Biochemist: Which surface does this minibinder cover on its target, a SocA family protein from Cyanophyceae?

The target sequence is: MAETTANAVADYIICFYHQHGDLIANLKLQKLVYYAQAWYLGLYNKPLFDEEFQAWVSGPVQPELYERFKKYQWNPISEHKHVVLPEHIEEHLQEIIQVYGKYEAYYLERMTQAEEPWIKARAGIPLDQSSNAAISQGDMQRFYQPTSDGEEKEANSAESNSQTEGKDSRKAAVR

The 64-residue starting binder is: LWEEAKKNLSKNPDLPKLLPEVKKYATESDVEEIIRRYKKITSPMQIPKLEMYIRWLIKEGKKQ

Predicted starting complex, target first:
Amino acid sequence: MAETTANAVADYIICFYHQHGDLIANLKLQKLVYYAQAWYLGLYNKPLFDEEFQAWVSGPVQPELYERFKKYQWNPISEHKHVVLPEHIEEHLQEIIQVYGKYEAYYLERMTQAEEPWIKARAGIPLDQSSNAAISQGDMQRFYQPTSDGEEKEANSAESNSQTEGKDSRKAAVR
Amino acid sequence: LWEEAKKNLSKNPDLPKLLPEVKKYATESDVEEIIRRYKKITSPMQIPKLEMYIRWLIKEGKKQ
Repeated sequence: MAETTANAVADYIICFYHQHGDLIANLKLQKLVYYAQAWYLGLYNKPLFDEEFQAWVSGPVQPELYERFKKYQWNPISEHKHVVLPEHIEEHLQEIIQVYGKYEAYYLERMTQAEEPWIKARAGIPLDQSSNAAISQGDMQRFYQPTSDGEEKEANSAESNSQTEGKDSRKAAVR
Repeated sequence: LWEEAKKNLSKNPDLPKLLPEVKKYATESDVEEIIRRYKKITSPMQIPKLEMYIRWLIKEGKKQ
């Protein structure tokens, strides 16, 4: 079972912005909620919430969350809902805001469009064509997962040995 | 040590060689300096991903 919901994450982020005297609009909120999920999958190997993102022309969008805030159009979201989340989730969301919140919405959009999860969900679809294709959580997990620790890299010395034989087939095919 | 690792960061793009020192010695107050040095040697679009990794490593090091 997921630890929270996309709505609770969105409410936390909006409140965080409002408490710091800042405002946030729908498009940027979508990207921050996306990165919150994507990094939770990559760093902790489980979803923060179960709601799926879709690969829209404008980057990843959670459609139910989009419908909730579309009434603001491009204007800052003015509603203010209090939400209580476990401390480890709040710390994660604050780091997402710290790292990604400094960028404007259009830059965040371009970043998501340059990353494999969105690109793969759009494969075969013209760049300007609408799509409701789901962005794979497995793809998000793989893309944001820390790639290595020293143990795995020391094993690569043994992998180099296989490189000399992996051409295949060459030998008996190995062997 | 850590001060020397920070000096080498801007000249060496090989993050894996610096990860043990980051995990062992770095704190949240080091993050801005680490990122400032990496901005000199990596593309701007990779910086947020790098910052997330560094912050995660620091938290992992605190568990030890």

Structural biologist: Binder helix 4 lies across a largely hydrophobic patch that includes target W39, L43, V99, Y100 and M111. Around it are the target's charged E95 and K102 and a loop containing P146. All the structures and binding outcomes we discuss are computed, not measured.

Biochemist: What does W56Y do to the starting binder?

Structural biologist: W56, on helix 4, rests against target L43 and P146. The mutant ranks about the same, so the starting design remains the incumbent, our best so far. Tyrosine reaches the same residues, suggesting that a smaller ring suffices in this pose.

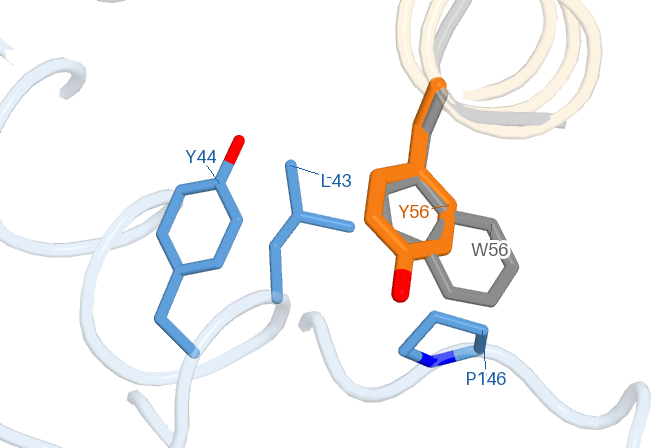
W56Y beside target L43, Y44 and P146, with the old side chain gray, the new one orange and target residues blue. In every panel, a dashed line is a polar contact in that particular model; only those that persist from model to model count as bonds in the text.

Biochemist: And E21D, on helix 2?

Structural biologist: E21 has no lasting contact with the target. Predicted affinity is essentially unchanged, and the mutation is dropped. Aspartate also stays clear of the interface, although the pose shifts and binder Y53 loses its hydrogen bond to the backbone of target Y144.

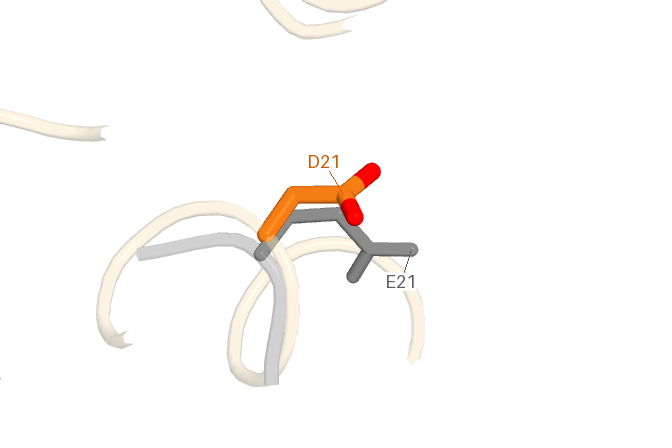
E21D, with no target residue near enough to draw.

Biochemist: What about P44A?

Structural biologist: This helix 4 proline only grazes target Y107. The mutant ranks worse. Alanine grazes the same residue, so that contact doesn't explain it. The pose moves, and proline's rigid backbone may help position the helix.

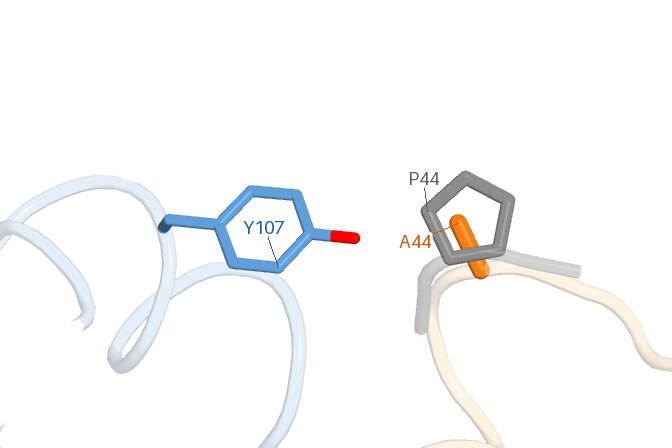
P44A next to target Y107.

Biochemist: How does M52D fare?

Structural biologist: M52 sits midway along helix 4, among target W39, I96, V99 and Y100. Predicted affinity falls sharply. The model cannot place this mutant reliably, so its contacts are unknown. Burying a short, charged side chain in a hydrophobic patch is probably too costly.

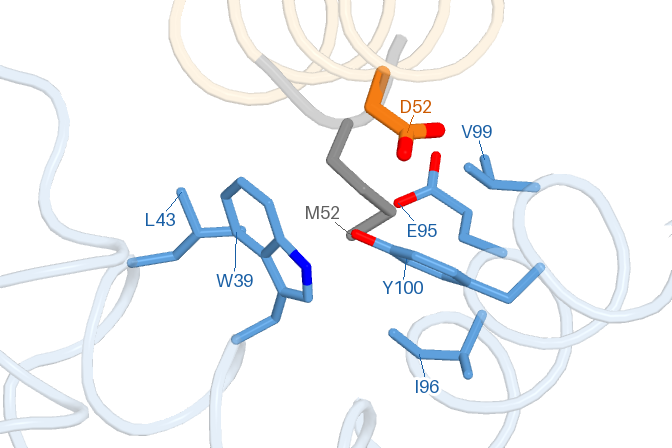
M52D laid onto the earlier design's pose, amid target W39, L43, E95, I96, V99 and Y100.

Biochemist: And next door, Y53K?

Structural biologist: Y53 leans on target W39 and P146 and hydrogen-bonds to the backbone of Y144 and Q145. This mutation is expected to enhance affinity greatly, and the mutant becomes the incumbent. Lysine lies against target P146 and bonds to its backbone. The binder shifts, its D14 forming a salt bridge with target K102 and its R37 bonding to the P146 backbone. Tyrosine's particular hydrogen bonds may have been holding a less favorable pose.

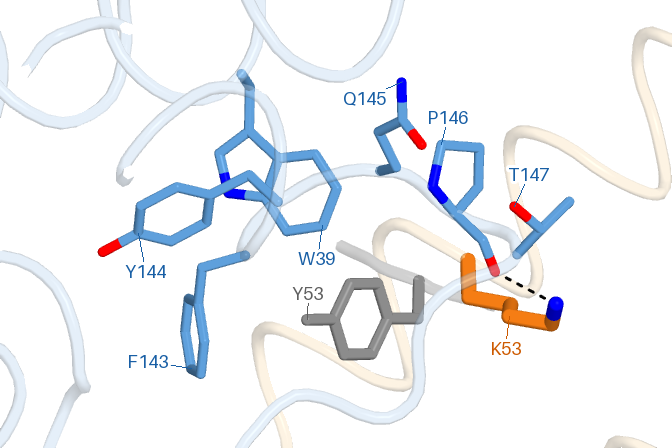
Y53K with target W39 and the stretch from F143 to T147.

Biochemist: With K53 in place, what does E51Y do?

Structural biologist: E51, on helix 4, touches target V99 and pairs with the charge of K102. By the model, the mutant is less likely to bind. Tyrosine still meets V99 but gives up the salt bridge, a plausible cause. Binder D14, M52 and R55 also lose some packing.

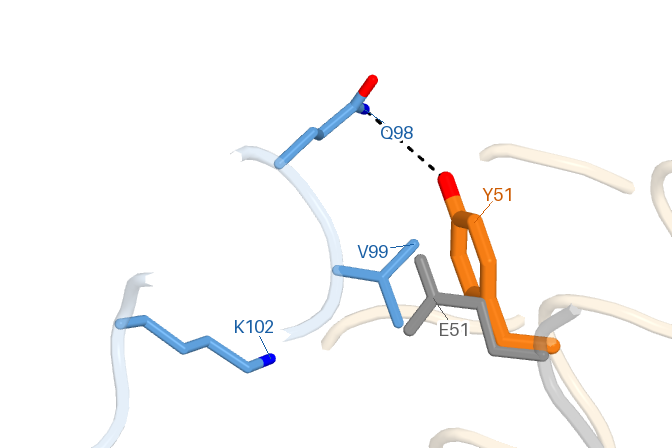
E51Y near target Q98, V99 and K102.

Biochemist: What happens with W56Y on this incumbent?

Structural biologist: W56 now contacts target T147 as well as L43 and P146. Here the mutant is inferior by the score. Tyrosine keeps L43 and P146 but misses T147, so tryptophan's larger ring seems to matter once the pose brings that residue within reach.

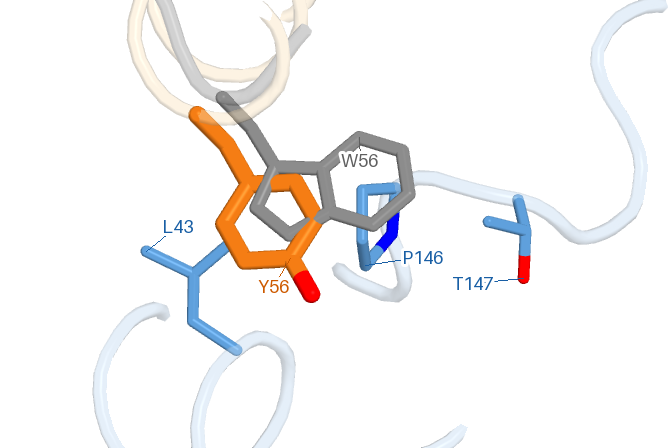
W56Y alongside target L43, P146 and T147.

Biochemist: And L19Y?

Structural biologist: L19, on helix 2, makes no persistent target contact. The ranking hardly moves, and the incumbent stays. Tyrosine finds no partner on the target either, which probably explains the indifference.

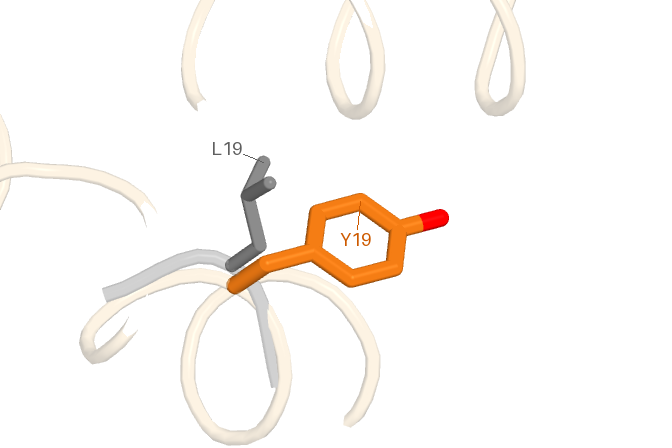
L19Y, with no target residue within drawing range.

Biochemist: Back on helix 4, what about Q46F?

Structural biologist: Q46 has no consistent partner on the target in this incumbent. The mutation is expected to reduce affinity. Phenylalanine reaches target E154 and A155, but the pose shifts: binder R37 loses its bonds to the backbone of target P146 and S148, and binder D14 its packing against target K102. The new contacts appear to cost more than they bring.

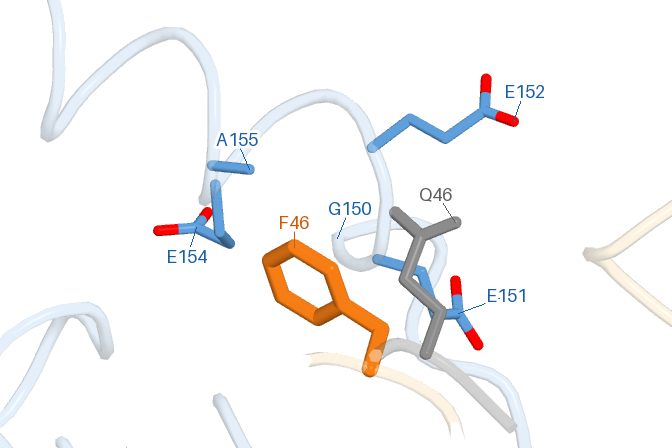
Q46F by target G150, E151, E152, E154 and A155.

Biochemist: How does P48F compare?

Structural biologist: P48, also on helix 4, nestles among target Y100, Y103 and M111. The mutant ranks far worse. Phenylalanine touches the same residues, yet the binder is displaced, its M45 leaving target Y107 and R110 for W39 and F143. I infer that the hollow fits a compact proline and cannot take a large ring without rearrangement.

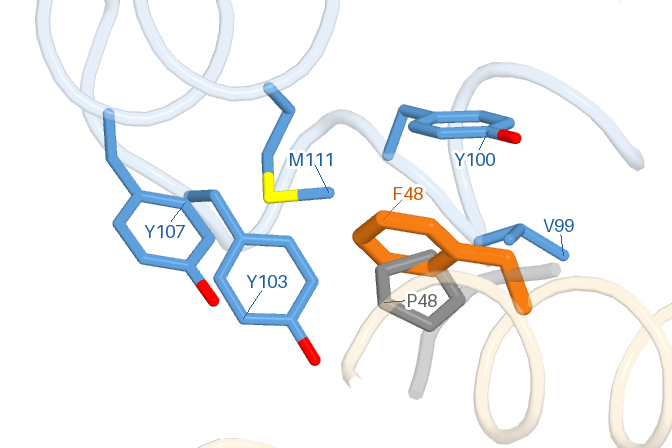
P48F among target V99, Y100, Y103, Y107 and M111.

Biochemist: What about K59M?

Structural biologist: K59, near the end of helix 4, forms a salt bridge with target E95. Predicted affinity falls steeply. Methionine merely brushes target Y44, and binder M52 loses contact with E95. The two side chains are similar in length, which points to the missing positive charge.

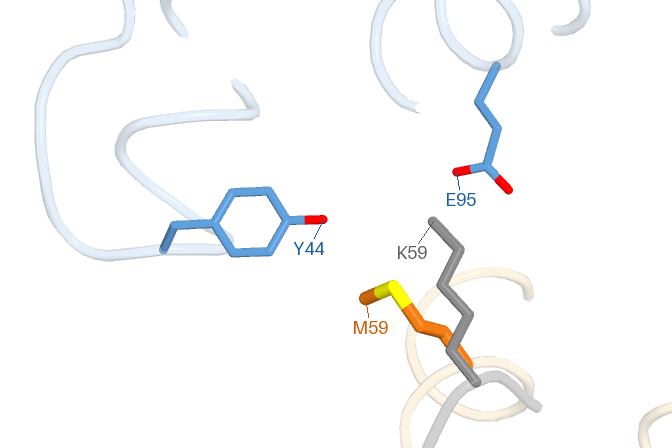
K59M with target Y44 and E95.

Biochemist: And the charge reversal R37E?

Structural biologist: From helix 3, R37 bonds to the backbone of target P146 and S148 and makes a salt bridge with D149. The mutant is about level by the score and isn't kept. Glutamate simply rests against S148, the pose shifts, and binder K53 loses its bond to P146. These polar links may add little net benefit, perhaps because water competes for them.

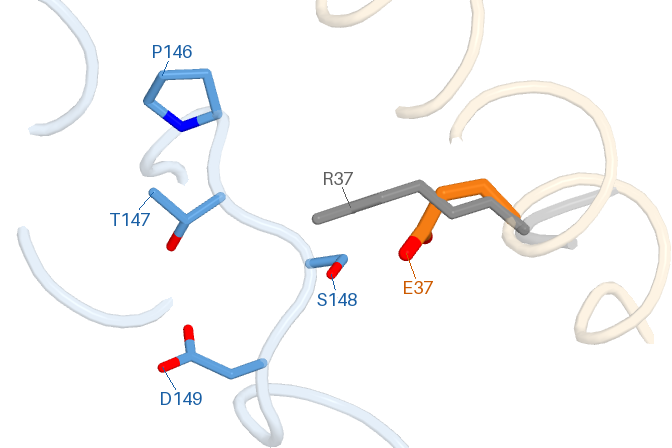
R37E beside the target loop from P146 to D149.

Biochemist: What does K53Q do?

Structural biologist: K53 contacts target P146 and hydrogen-bonds to its backbone. The model finds the mutant about as likely to bind, so lysine stays. Glutamine still touches P146 and bonds to the target Q145 backbone instead, while binder R37 lets go of target S148. A positive charge seems unnecessary at position 53.

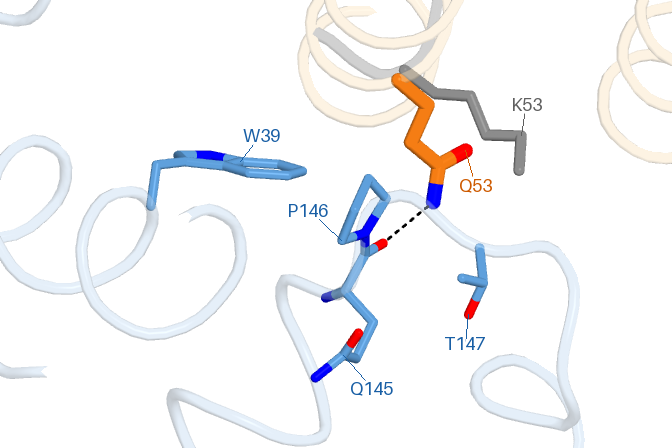
K53Q near target W39, Q145, P146 and T147.

Biochemist: And W56F?

Structural biologist: W56 spans target L43, P146 and T147. The mutant ranks worse. Like tyrosine, phenylalanine keeps the first two and misses T147, and binder R55 also loses its salt bridge with target E95. Both substitutions suggest that this pose favors the broader ring.

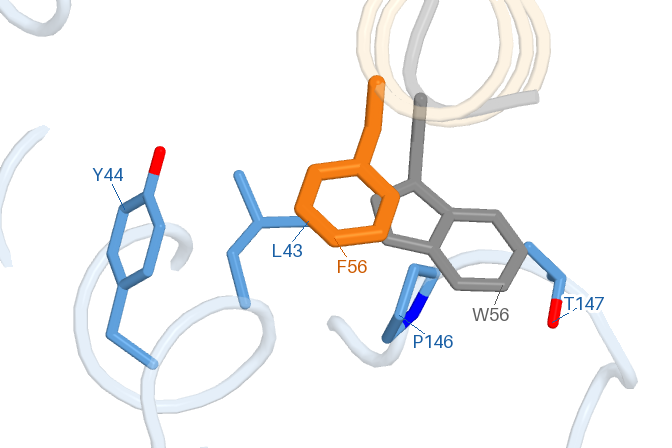
W56F with target L43, Y44, P146 and T147.

Biochemist: How about its neighbor, with R55M?

Structural biologist: R55 lies along target E95 and V99, forming a salt bridge with the glutamate. The mutation is expected to reduce affinity substantially. Methionine touches E95 but cannot pair with its charge. Elsewhere, binder K49 and K59 gain hydrogen bonds while R37, M45 and M52 lose contacts. As at position 59, the likely lesson is that target E95 favors positive partners.

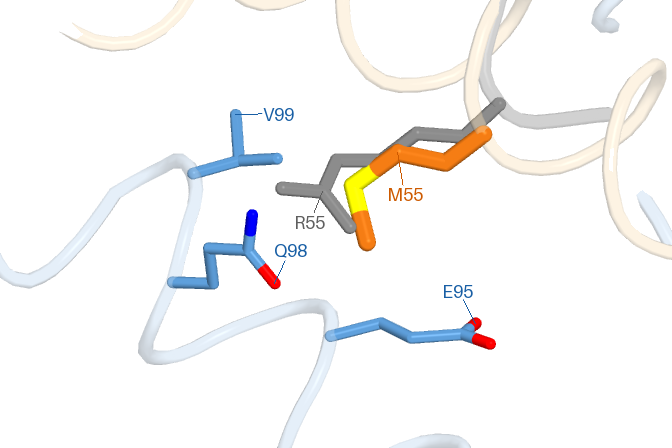
R55M next to target E95, Q98 and V99.

Biochemist: What about N8L, on helix 1?

Structural biologist: N8 makes no stable contact with the target. Predicted affinity rises, and this mutant, which also carries Y53K, becomes the incumbent. Leucine doesn't engage the target either, and binder M52 loses its contact with target Y100, so the interface doesn't explain the gain. Leucine favors helices more than asparagine does and might steady the binder's fold.

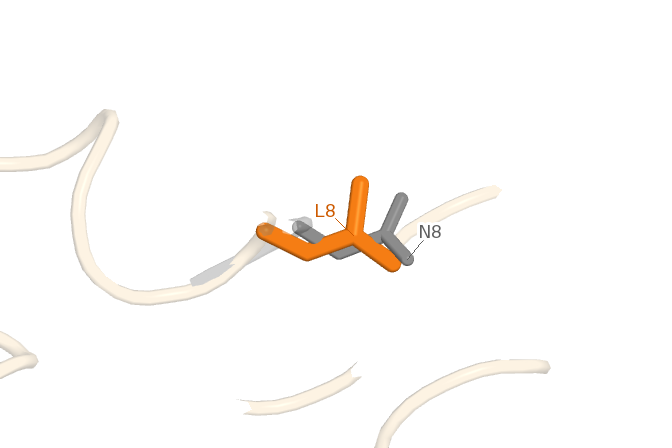
N8L, with no target residue close enough to show.

Biochemist: On that background, what does K53F do?

Structural biologist: K53 still sits against target P146 and bonds to its backbone. Predicted affinity holds roughly steady, and lysine is retained. Phenylalanine touches P146 without the bond, and binder M52 regains target Y100. Since glutamine and phenylalanine each match lysine, the earlier gain may owe more to removing tyrosine's hydroxyl than to anything lysine adds.

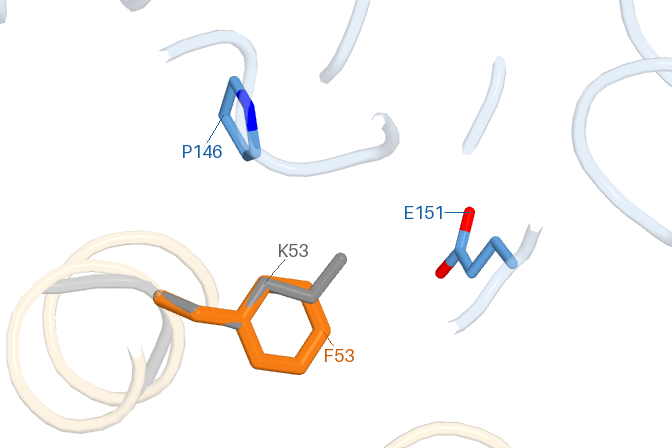
K53F near target P146 and E151, with the old binder laid onto the new pose.

Biochemist: And K40A?

Structural biologist: K40, on helix 3, makes a salt bridge with target D149. The mutant ranks about equally, leaving the incumbent in place. Alanine has no regular target contact, so that bridge looks dispensable, much like the one from binder R37.

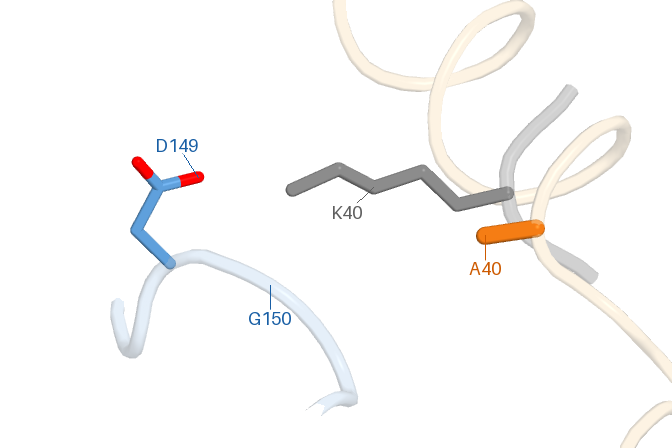
K40A beside target D149 and G150.

Biochemist: Which design is best overall?

Structural biologist: Y53K+N8L, which ranks far better than the start and has a confidently predicted interface.

Its sequence is: LWEEAKKLLSKNPDLPKLLPEVKKYATESDVEEIIRRYKKITSPMQIPKLEMKIRWLIKEGKKQ

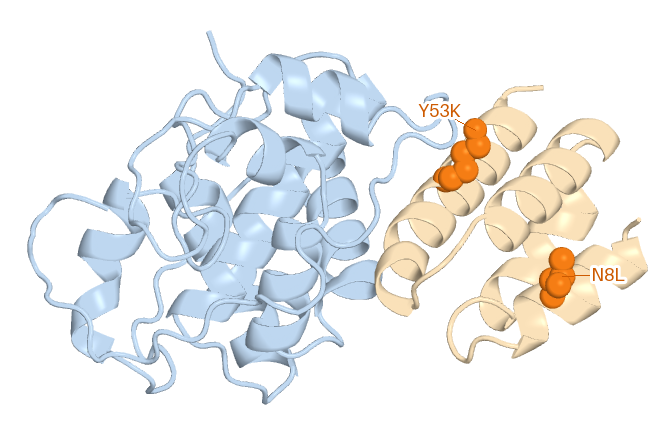
The whole final complex, with the target pale blue, the binder pale orange and the side chains of Y53K+N8L as orange spheres.

Biochemist: So what does this target want from a binder?

Structural biologist: The predictions favor an interface carried by binder helix 4, with a closely fitted hydrophobic center. That means a compact P48 against target Y100, Y103 and M111, a nonpolar M52 against target W39 and V99, and a broad W56 across target L43, P146 and T147. At the rim they favor complementary charges: binder R55 and K59 for target E95, and binder E51 for target K102.

Elsewhere on the binder, lysine, glutamine and phenylalanine fare alike at position 53, while tyrosine is disfavored. Proline is preferred to alanine at 44, and leucine to asparagine at 8, possibly for the binder's own shape. The helix 3 salt bridges to target D149 each appear optional. Binder M45 and K49 also contact the target, but no mutant tests them.

The predictions argue against aspartate at 52, bulky rings at 46 or 48, a smaller ring at 56 in the final pose, and removing the charge at 51, 55 or 59.